Tuning a minibinder against a chagasin domain protein

The target is a proteinase inhibitor I42 chagasin domain-containing protein from the SAR202 cluster: MRYVLFLILLMAGCSFSQGERVIFNVTCDRFLEDKHLNWSVYLQPEDSLLITLCSNSTTGFQWSEFARINDERVLTQVEHTYTPPQMEIPGAPGKESWVLTPLKKGKSVVSWEYSRPWVGGEKSEWTLTATVVVE

The starting design is a helical minibinder of 92 residues: SAERLRRLTRLVQADMVELAGQFQEKLQAAIEQLRQAGLDTPEAIDAARIDLHRDAVREFIRRTKQHMGPGGSLRLLEFPVRLFAAVLEQIP

This is the structural model for those sequences.
Amino acid sequence: MRYVLFLILLMAGCSFSQGERVIFNVTCDRFLEDKHLNWSVYLQPEDSLLITLCSNSTTGFQWSEFARINDERVLTQVEHTYTPPQMEIPGAPGKESWVLTPLKKGKSVVSWEYSRPWVGGEKSEWTLTATVVVE
Amino acid sequence: SAERLRRLTRLVQADMVELAGQFQEKLQAAIEQLRQAGLDTPEAIDAARIDLHRDAVREFIRRTKQHMGPGGSLRLLEFPVRLFAAVLEQIP
């Protein structure tokens, strides 16, 4: 085991092919139309997934910082960011973004929940569930 | 610069060794606890492995980001994260 780990670390300087960034953007209007989205997403192992969702913090709602990933051996989250609205209009929505990277071929369900996070706050106002297949 | 990249590589490699070692120790301890309780099914062991894998990878991401500093490229993070996960998969 130690020798396998050592050999892999010595090979860490090798360059791999850079894959595609698969990008999805979901507007506020899309969620107002359908509160609960259910997708299938296909990635190659070298790809990454960028999900950007409407987020209006002025309403007290926010997405969870971490997406819920059923099998983090297949796919992991490497980033989460909030982008404020471009215009300073009271009540204007911002965006939240997540970057997910495959770790191996396989399948994992990933879920996002938009909620008021305090006790008694509204939960699951909007959801996105993605079945991610890495092949 | 080349010097900054070499330093980052050394730090990341040290973290991989440390965190893989901790993962191995925690996994063996979890399996032993399951064995002592008579609960060491393949399903229970796999569930424990998945949780420990998530914890190890999240800690590796946190440390690598700390080494890169603010404004580091996420593209530079993806490769070492994939490599670390592959190392964990080799641990029995």
């Amino acid at each position: 085991m130690r020798y396998v780990l050592f050999l892999i670390l010595l090979m860490a300087g090798c360059s791999f092919s850079q894959g595609e960034r698969v990008i999805f953007n979901v507007t506020c209007d899309r969620f107002l139309e359908d509160k609960h989205l259910n997708w299938s997403v296909y990635l190659q192992p070298e790809d990454s997934l960028l999900i950007t969702l409407c987020s209006n913090s002025t309403t007290g709602f926010q997405w969870s910082e971490f997406a819920r990933i059923n099998d983090e051996r297949v796919l992991t989250q490497v980033e989460h960011t909030y982008t404020p609205p471009q215009m300073e209009i009271p009540g204007a929505p911002g965006k939240e973004s997540w970057v997910l990277t495959p770790l191996k071929k396989g399948k994992s369900v990933v879920s996002w929940e938009y909620s008021r996070p305090w006790v008694g706050g509204e939960k699951s106002e909007w959801t996105l569930t993605a079945t991610v297949v890495v092949e | 610069s080349a010097e900054r990249l070499r330093r980052l590589t050394r730090l990341v490699q040290a973290d991989m060794v440390e965190l893989a070692g901790q993962f191995q120790e925690k996994l063996q301890a979890a399996i032993e606890q399951l064995r002592q309780a008579g609960l060491d099914t393949p399903e229970a062991i796999d569930a424990a492995r998945i949780d420990l894998h998530r914890d190890a990878v999240r800690e590796f991401i946190r440390r690598t980001k700390q080494h890169m500093g603010p404004g580091g490229s996420l593209r530079l993070l993806e490769f070492p994260v994939r490599l670390f996960a592959a190392v964990l998969e080799q641990i029995p």

The site spans the target's strands around Thr76, Val78 and Thr101, and charged loops carrying Glu46, Asp47, Glu72, Arg73 and Lys104. The binder meets it with its second and third helices. All structures and binding changes here are computed, not measured. Each candidate is built from the reference, the best design so far, and compared with it.

The first candidate combines Arg54→Lys and Ala85→Leu, and its predicted binding is far worse. In the reference, Arg54 rests against the target's Glu72 and Ala85 against its Leu103, but the candidate has no reliable placement. Leucine may be too bulky there, though either replacement could be responsible.

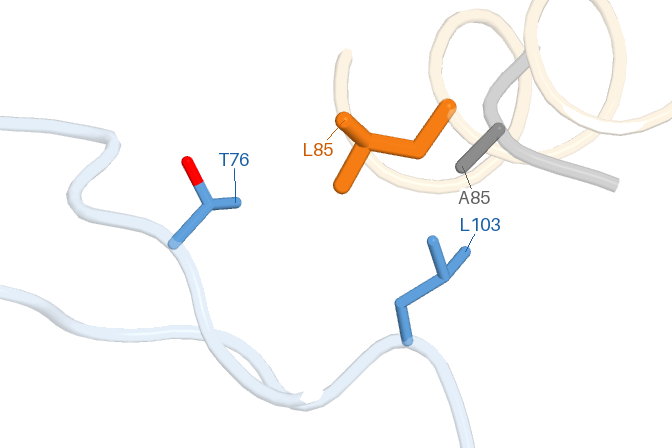
Ala85→Leu near the target's Thr76 and Leu103, with the old side chain gray, the new one orange and target residues blue. Each close-up shows one of several predicted models, with close polar atoms joined by dashes; the text follows the consensus of the predictions, so the two can differ.

The model suggests that Gln90→Ala leaves affinity about where it was. Neither side chain keeps a steady hold on the target, so trimming this third-helix position seems to cost little. The reference stays.

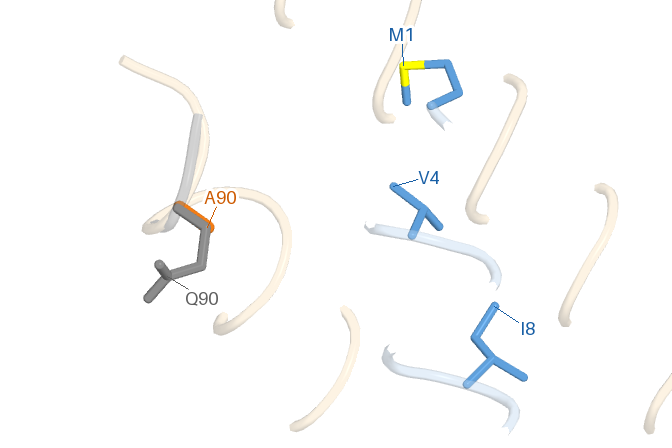
Gln90→Ala with the target's Met1, Val4 and Ile8.

His53→Glu with Arg82→Trp brings a large predicted loss. Glu53 forms a salt bridge with the target's Arg73, but gives up histidine's hydrogen bond to the backbone of Glu72. Arg82 had bonded to the target's Thr101 and the backbone of Glu46, Asp47 and Pro102, whereas tryptophan settles against Leu103. Its single ring NH probably cannot replace arginine's fan of hydrogen bond donors, though both replacements may contribute.

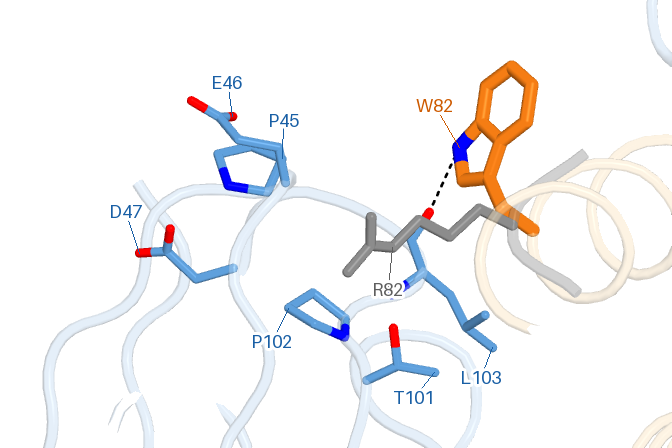
Arg82→Trp with the target's Glu46, Asp47, Thr101, Pro102 and Leu103.

After Val57→Asp, modelled binding is much worse than the reference's. Valine sat against the target's Thr76. Aspartate instead puts negative charge near the target's Glu72, and the binder's Arg58 loses its salt bridge to that residue. Repulsion and lost packing plausibly outweigh new contacts with the target's N-terminal helix.

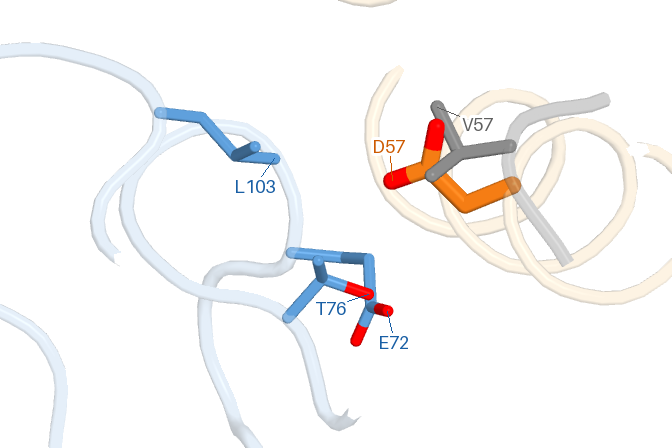
Val57→Asp with the target's Glu72, Thr76 and Leu103.

Gln90→Arg is predicted to bind about as well as the reference. The longer side chain reaches the target's Leu7 and Met11, and the binder's Met16 and Ala86 also touch that helix. Extra contacts need not mean improvement, and the replacement is not kept.

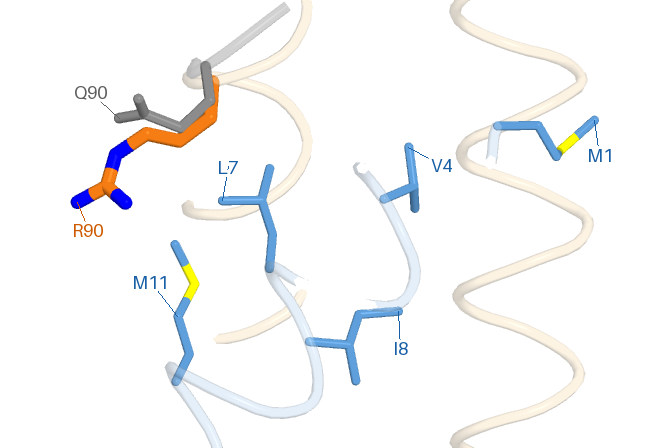
Gln90→Arg with the target's Leu7, Ile8 and Met11.

The model puts affinity after Ile91→Ala roughly where it was. This loop position near the binder's end has no lasting target contact either way. The binder's Glu89 loses its salt bridge to the target's Arg73 at no apparent cost, and the reference is unchanged.

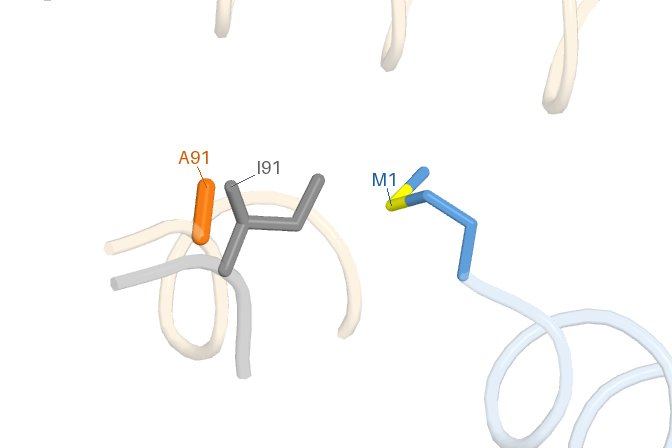
Ile91→Ala with the target's Met1.

Ile61→Pro with Leu83→Ile gives a steep drop in predicted affinity. Ile61 had leaned on the target's Val78, while Leu83 had no stable partner, and now the model cannot dock the binder with confidence. Proline may distort the second helix, but its effect is not isolated.

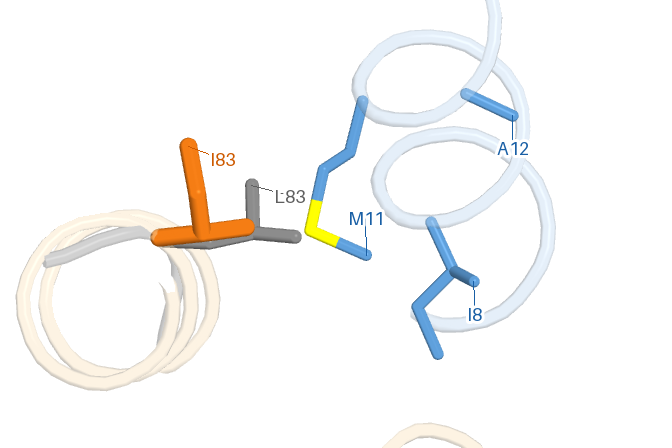
Leu83→Ile with the target's Ile8, Met11 and Ala12.

Computed binding after Leu83→Glu and Ala85→Leu falls far below the reference's. Again no dependable complex emerges. Leucine at 85 recurs from the first candidate, which strengthens the suspicion of crowding against the target's Leu103, although a new charge at 83 could also hurt.

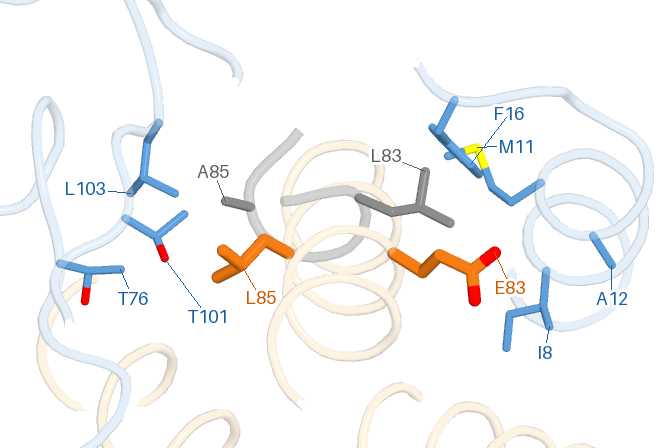
Leu83→Glu and Ala85→Leu with the target's Ile8, Met11, Thr76 and Leu103.

The candidate with Met16→Tyr and Lys65→Ser is predicted to bind far worse. Position 16, in the first helix, has no steady target contact before or after. Lys65 had a salt bridge to the target's Glu79 and a hydrogen bond to the backbone of Val78, and short, neutral serine makes neither. That is the likelier cause, though tyrosine's part is unknown.

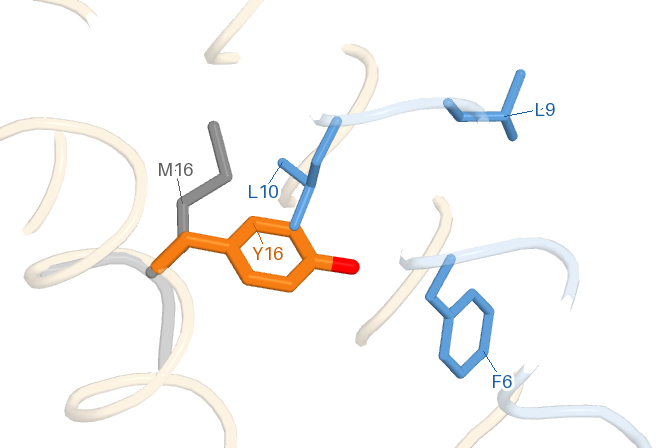
Met16→Tyr with the target's Phe6, Leu9 and Leu10.

The model suggests that Gln24→Lys with Arg75→Ser raises affinity. Position 24 stays clear of the target. Arg75 had touched the target's Gln18 but sat near its Arg21, so serine may relieve repulsion between positive charges. The binder's Glu78 also takes over from Arg82 in hydrogen bonding to the target's Thr101. The credit cannot be divided, and both replacements enter the reference.

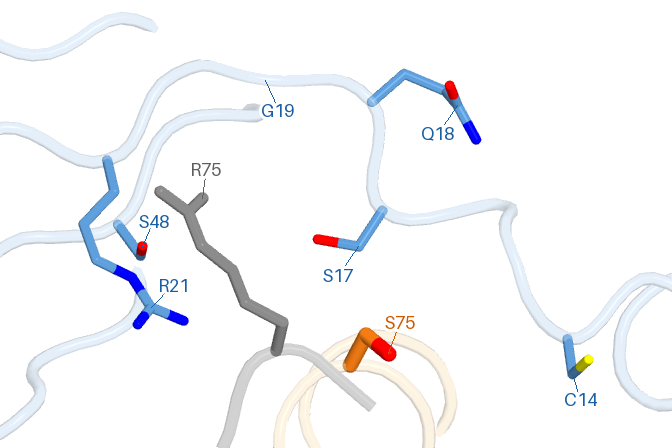
Arg75→Ser with the target's Gln18 and Arg21.

Ile50→Phe shows no real change in predicted affinity. The ring lies against the target's Asp71 and Arg73, just as isoleucine does in the new reference. This second-helix position appears to accept a larger nonpolar group without benefit, so isoleucine stays.

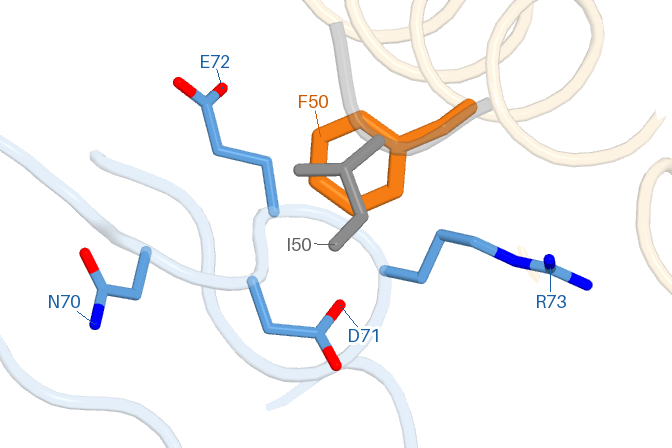
Ile50→Phe with the target's Asp71 and Arg73.

With Gly21→Pro, modelled binding is better than the reference's. Glycine made no steady contact, while proline's ring meets the target's Met1. Elsewhere, the binder's Leu77 reaches the target's Val78, and Arg82 adds a hydrogen bond to the backbone of the target's Pro45. Proline usually strains a helix, but here it may reshape the first helix usefully. This becomes the reference.

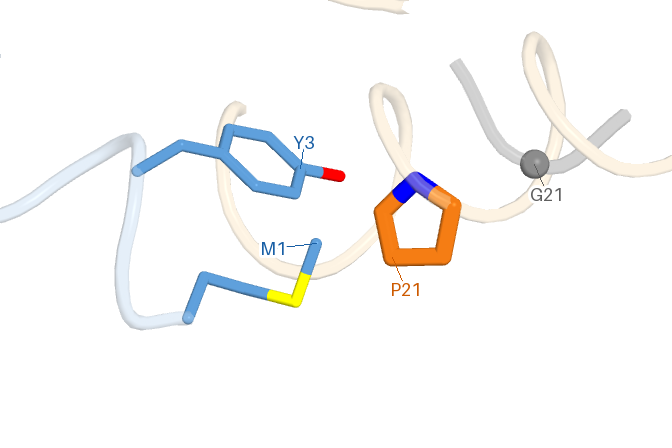
Gly21→Pro with the target's Met1 and Tyr3.

Arg58→Pro with Ile61→Glu is predicted to bind much worse. No trustworthy pose remains. The pair removes arginine's salt bridge to the target's Glu72 and its packing against Phe66, along with isoleucine's contact with the target's Val78. A mid-helix proline and a charge facing a nonpolar patch are both plausible causes.

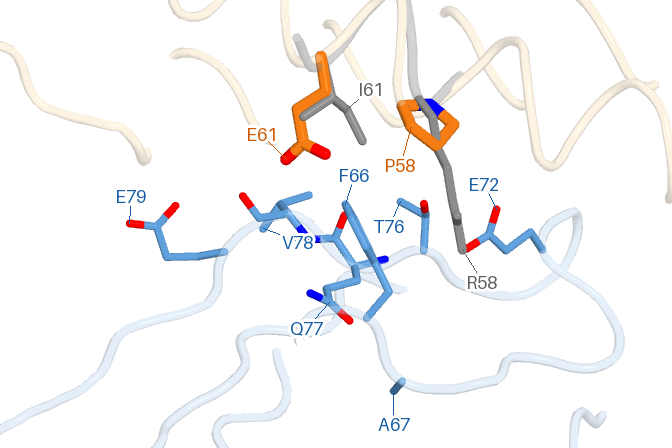
Arg58→Pro and Ile61→Glu, laid onto the earlier design's pose, with the target's Phe66, Glu72 and Val78.

The model expects Leu74→His with Ile91→Thr to lower affinity. Leucine, in the third helix, lay against the target's Val99, while the more polar histidine meets Glu79. The binder's Arg82 also loses its bond to the backbone of the target's Pro45. Position 91 remains out of contact and tolerated alanine earlier, so suspicion falls mainly on histidine.

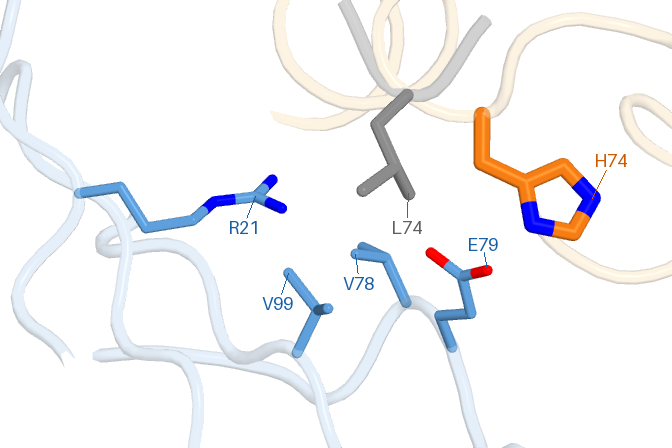
Leu74→His with the target's Glu79 and Val99.

Val81→Met with Ala85→Asp produces a large predicted loss. Val81 had only grazed the target's Thr76 and Leu103, with Ala85 nestled against the latter, and the candidate finds no convincing placement. Both replacements add bulk and aspartate adds charge, perhaps more than this spot can take.

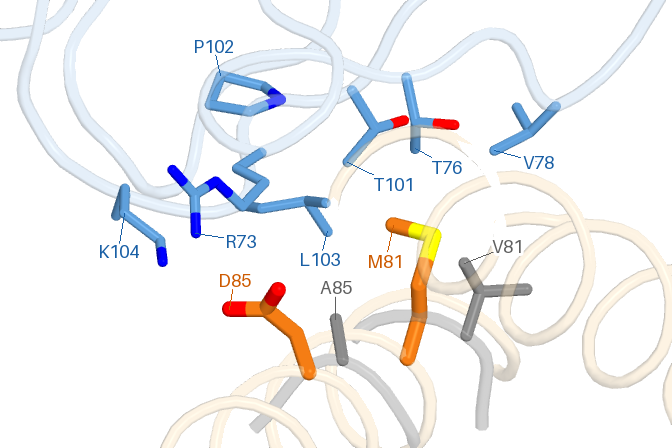
Val81→Met and Ala85→Asp with the target's Thr76, Val78 and Leu103.

After Arg58→Lys and Leu77→Phe, computed binding is far poorer than the reference's. Lysine keeps the charge but only brushes the target's Glu72, losing the salt bridge and the contact with Phe66. Phenylalanine loses leucine's hold on the target's Val78, and the binder's His53 drops its backbone hydrogen bond. Shape seems to matter beyond charge or greasiness, though the two effects cannot be separated.

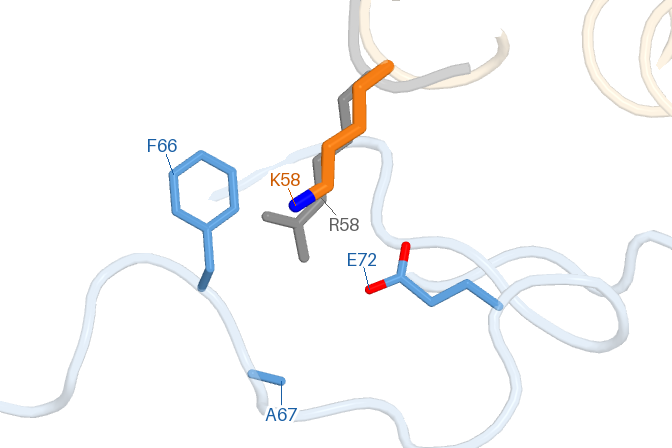
Arg58→Lys with the target's Phe66, Ala67 and Glu72.

Ile50→Arg is predicted to bind worse. It gains a salt bridge to the target's Asp71 but gives up packing against Asp71 and Arg73. The binder's His53 also loses its bond to the target's Glu72 backbone, and Arg58 leaves the target's Phe66. Since phenylalanine was tolerated, the trouble is probably charge or lost nonpolar contact rather than size.

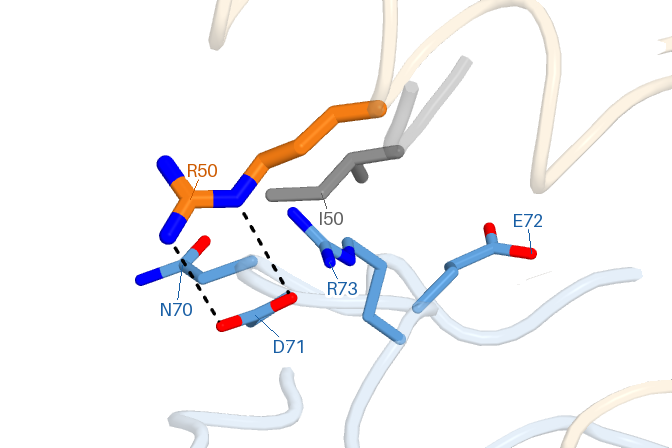
Ile50→Arg with the target's Asp71, Glu72 and Arg73.

The model suggests that Asp46→Glu with Glu78→Lys reduces affinity. Position 46 keeps its salt bridge to the target's Arg73. Lys78 abandons the target's Thr101 for the backbone of Glu46 and Asp47, while the binder's Arg82 loses its contacts with Glu46. Lysine may be competing with that arginine, although it was not tried alone.

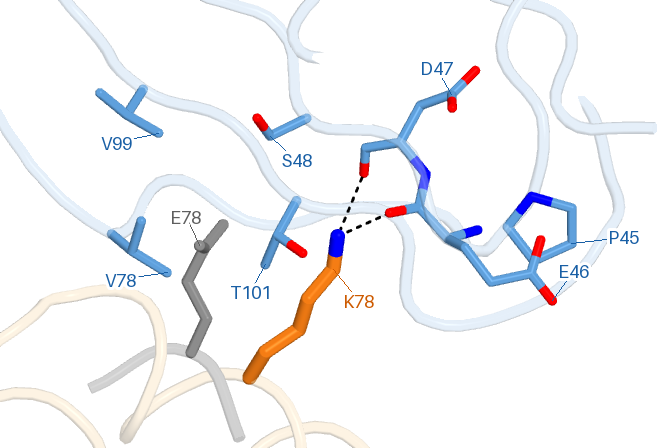
Glu78→Lys with the target's Glu46, Asp47 and Thr101.

The best design overall carries Gly21→Pro, Gln24→Lys and Arg75→Ser. It has a confidently modelled interface and is predicted to bind far better than the start: SAERLRRLTRLVQADMVELAPQFKEKLQAAIEQLRQAGLDTPEAIDAARIDLHRDAVREFIRRTKQHMGPGGSLSLLEFPVRLFAAVLEQIP

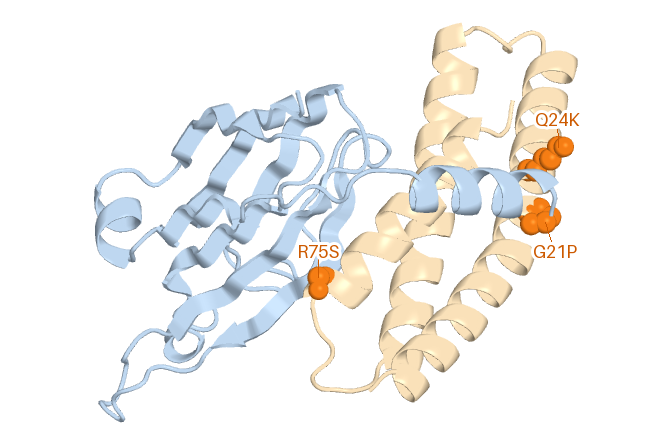
The final complex, with the target pale blue, the binder pale orange and side chains that differ from the start as orange spheres.

The predictions favor a nonpolar center with well-placed polar groups around it. On the binder, that means Val57, Ile61, Leu74 and Leu77 against the target's Thr76, Val78 and Val99, a small residue at 85 against its Leu103, and a nonpolar residue at 50 against its Asp71 and Arg73. Around these, they favor His53 and Arg58 at the target's Glu72, Lys65 at its Glu79, Glu78 at its Thr101, and Arg82 bonding to its loop backbone. Acidic residues at 46 and 89 pair with the target's Arg73, and Pro21 meets its Met1. Positions 90 and 91 look tolerant.

The model disfavors negative charge at 57 and positive charge at 50. Less certainly, because these changes came in pairs, it argues against positive charge at 75 or 78, bulk at 85, proline in the second helix, and trading away Arg58, Lys65 or Arg82.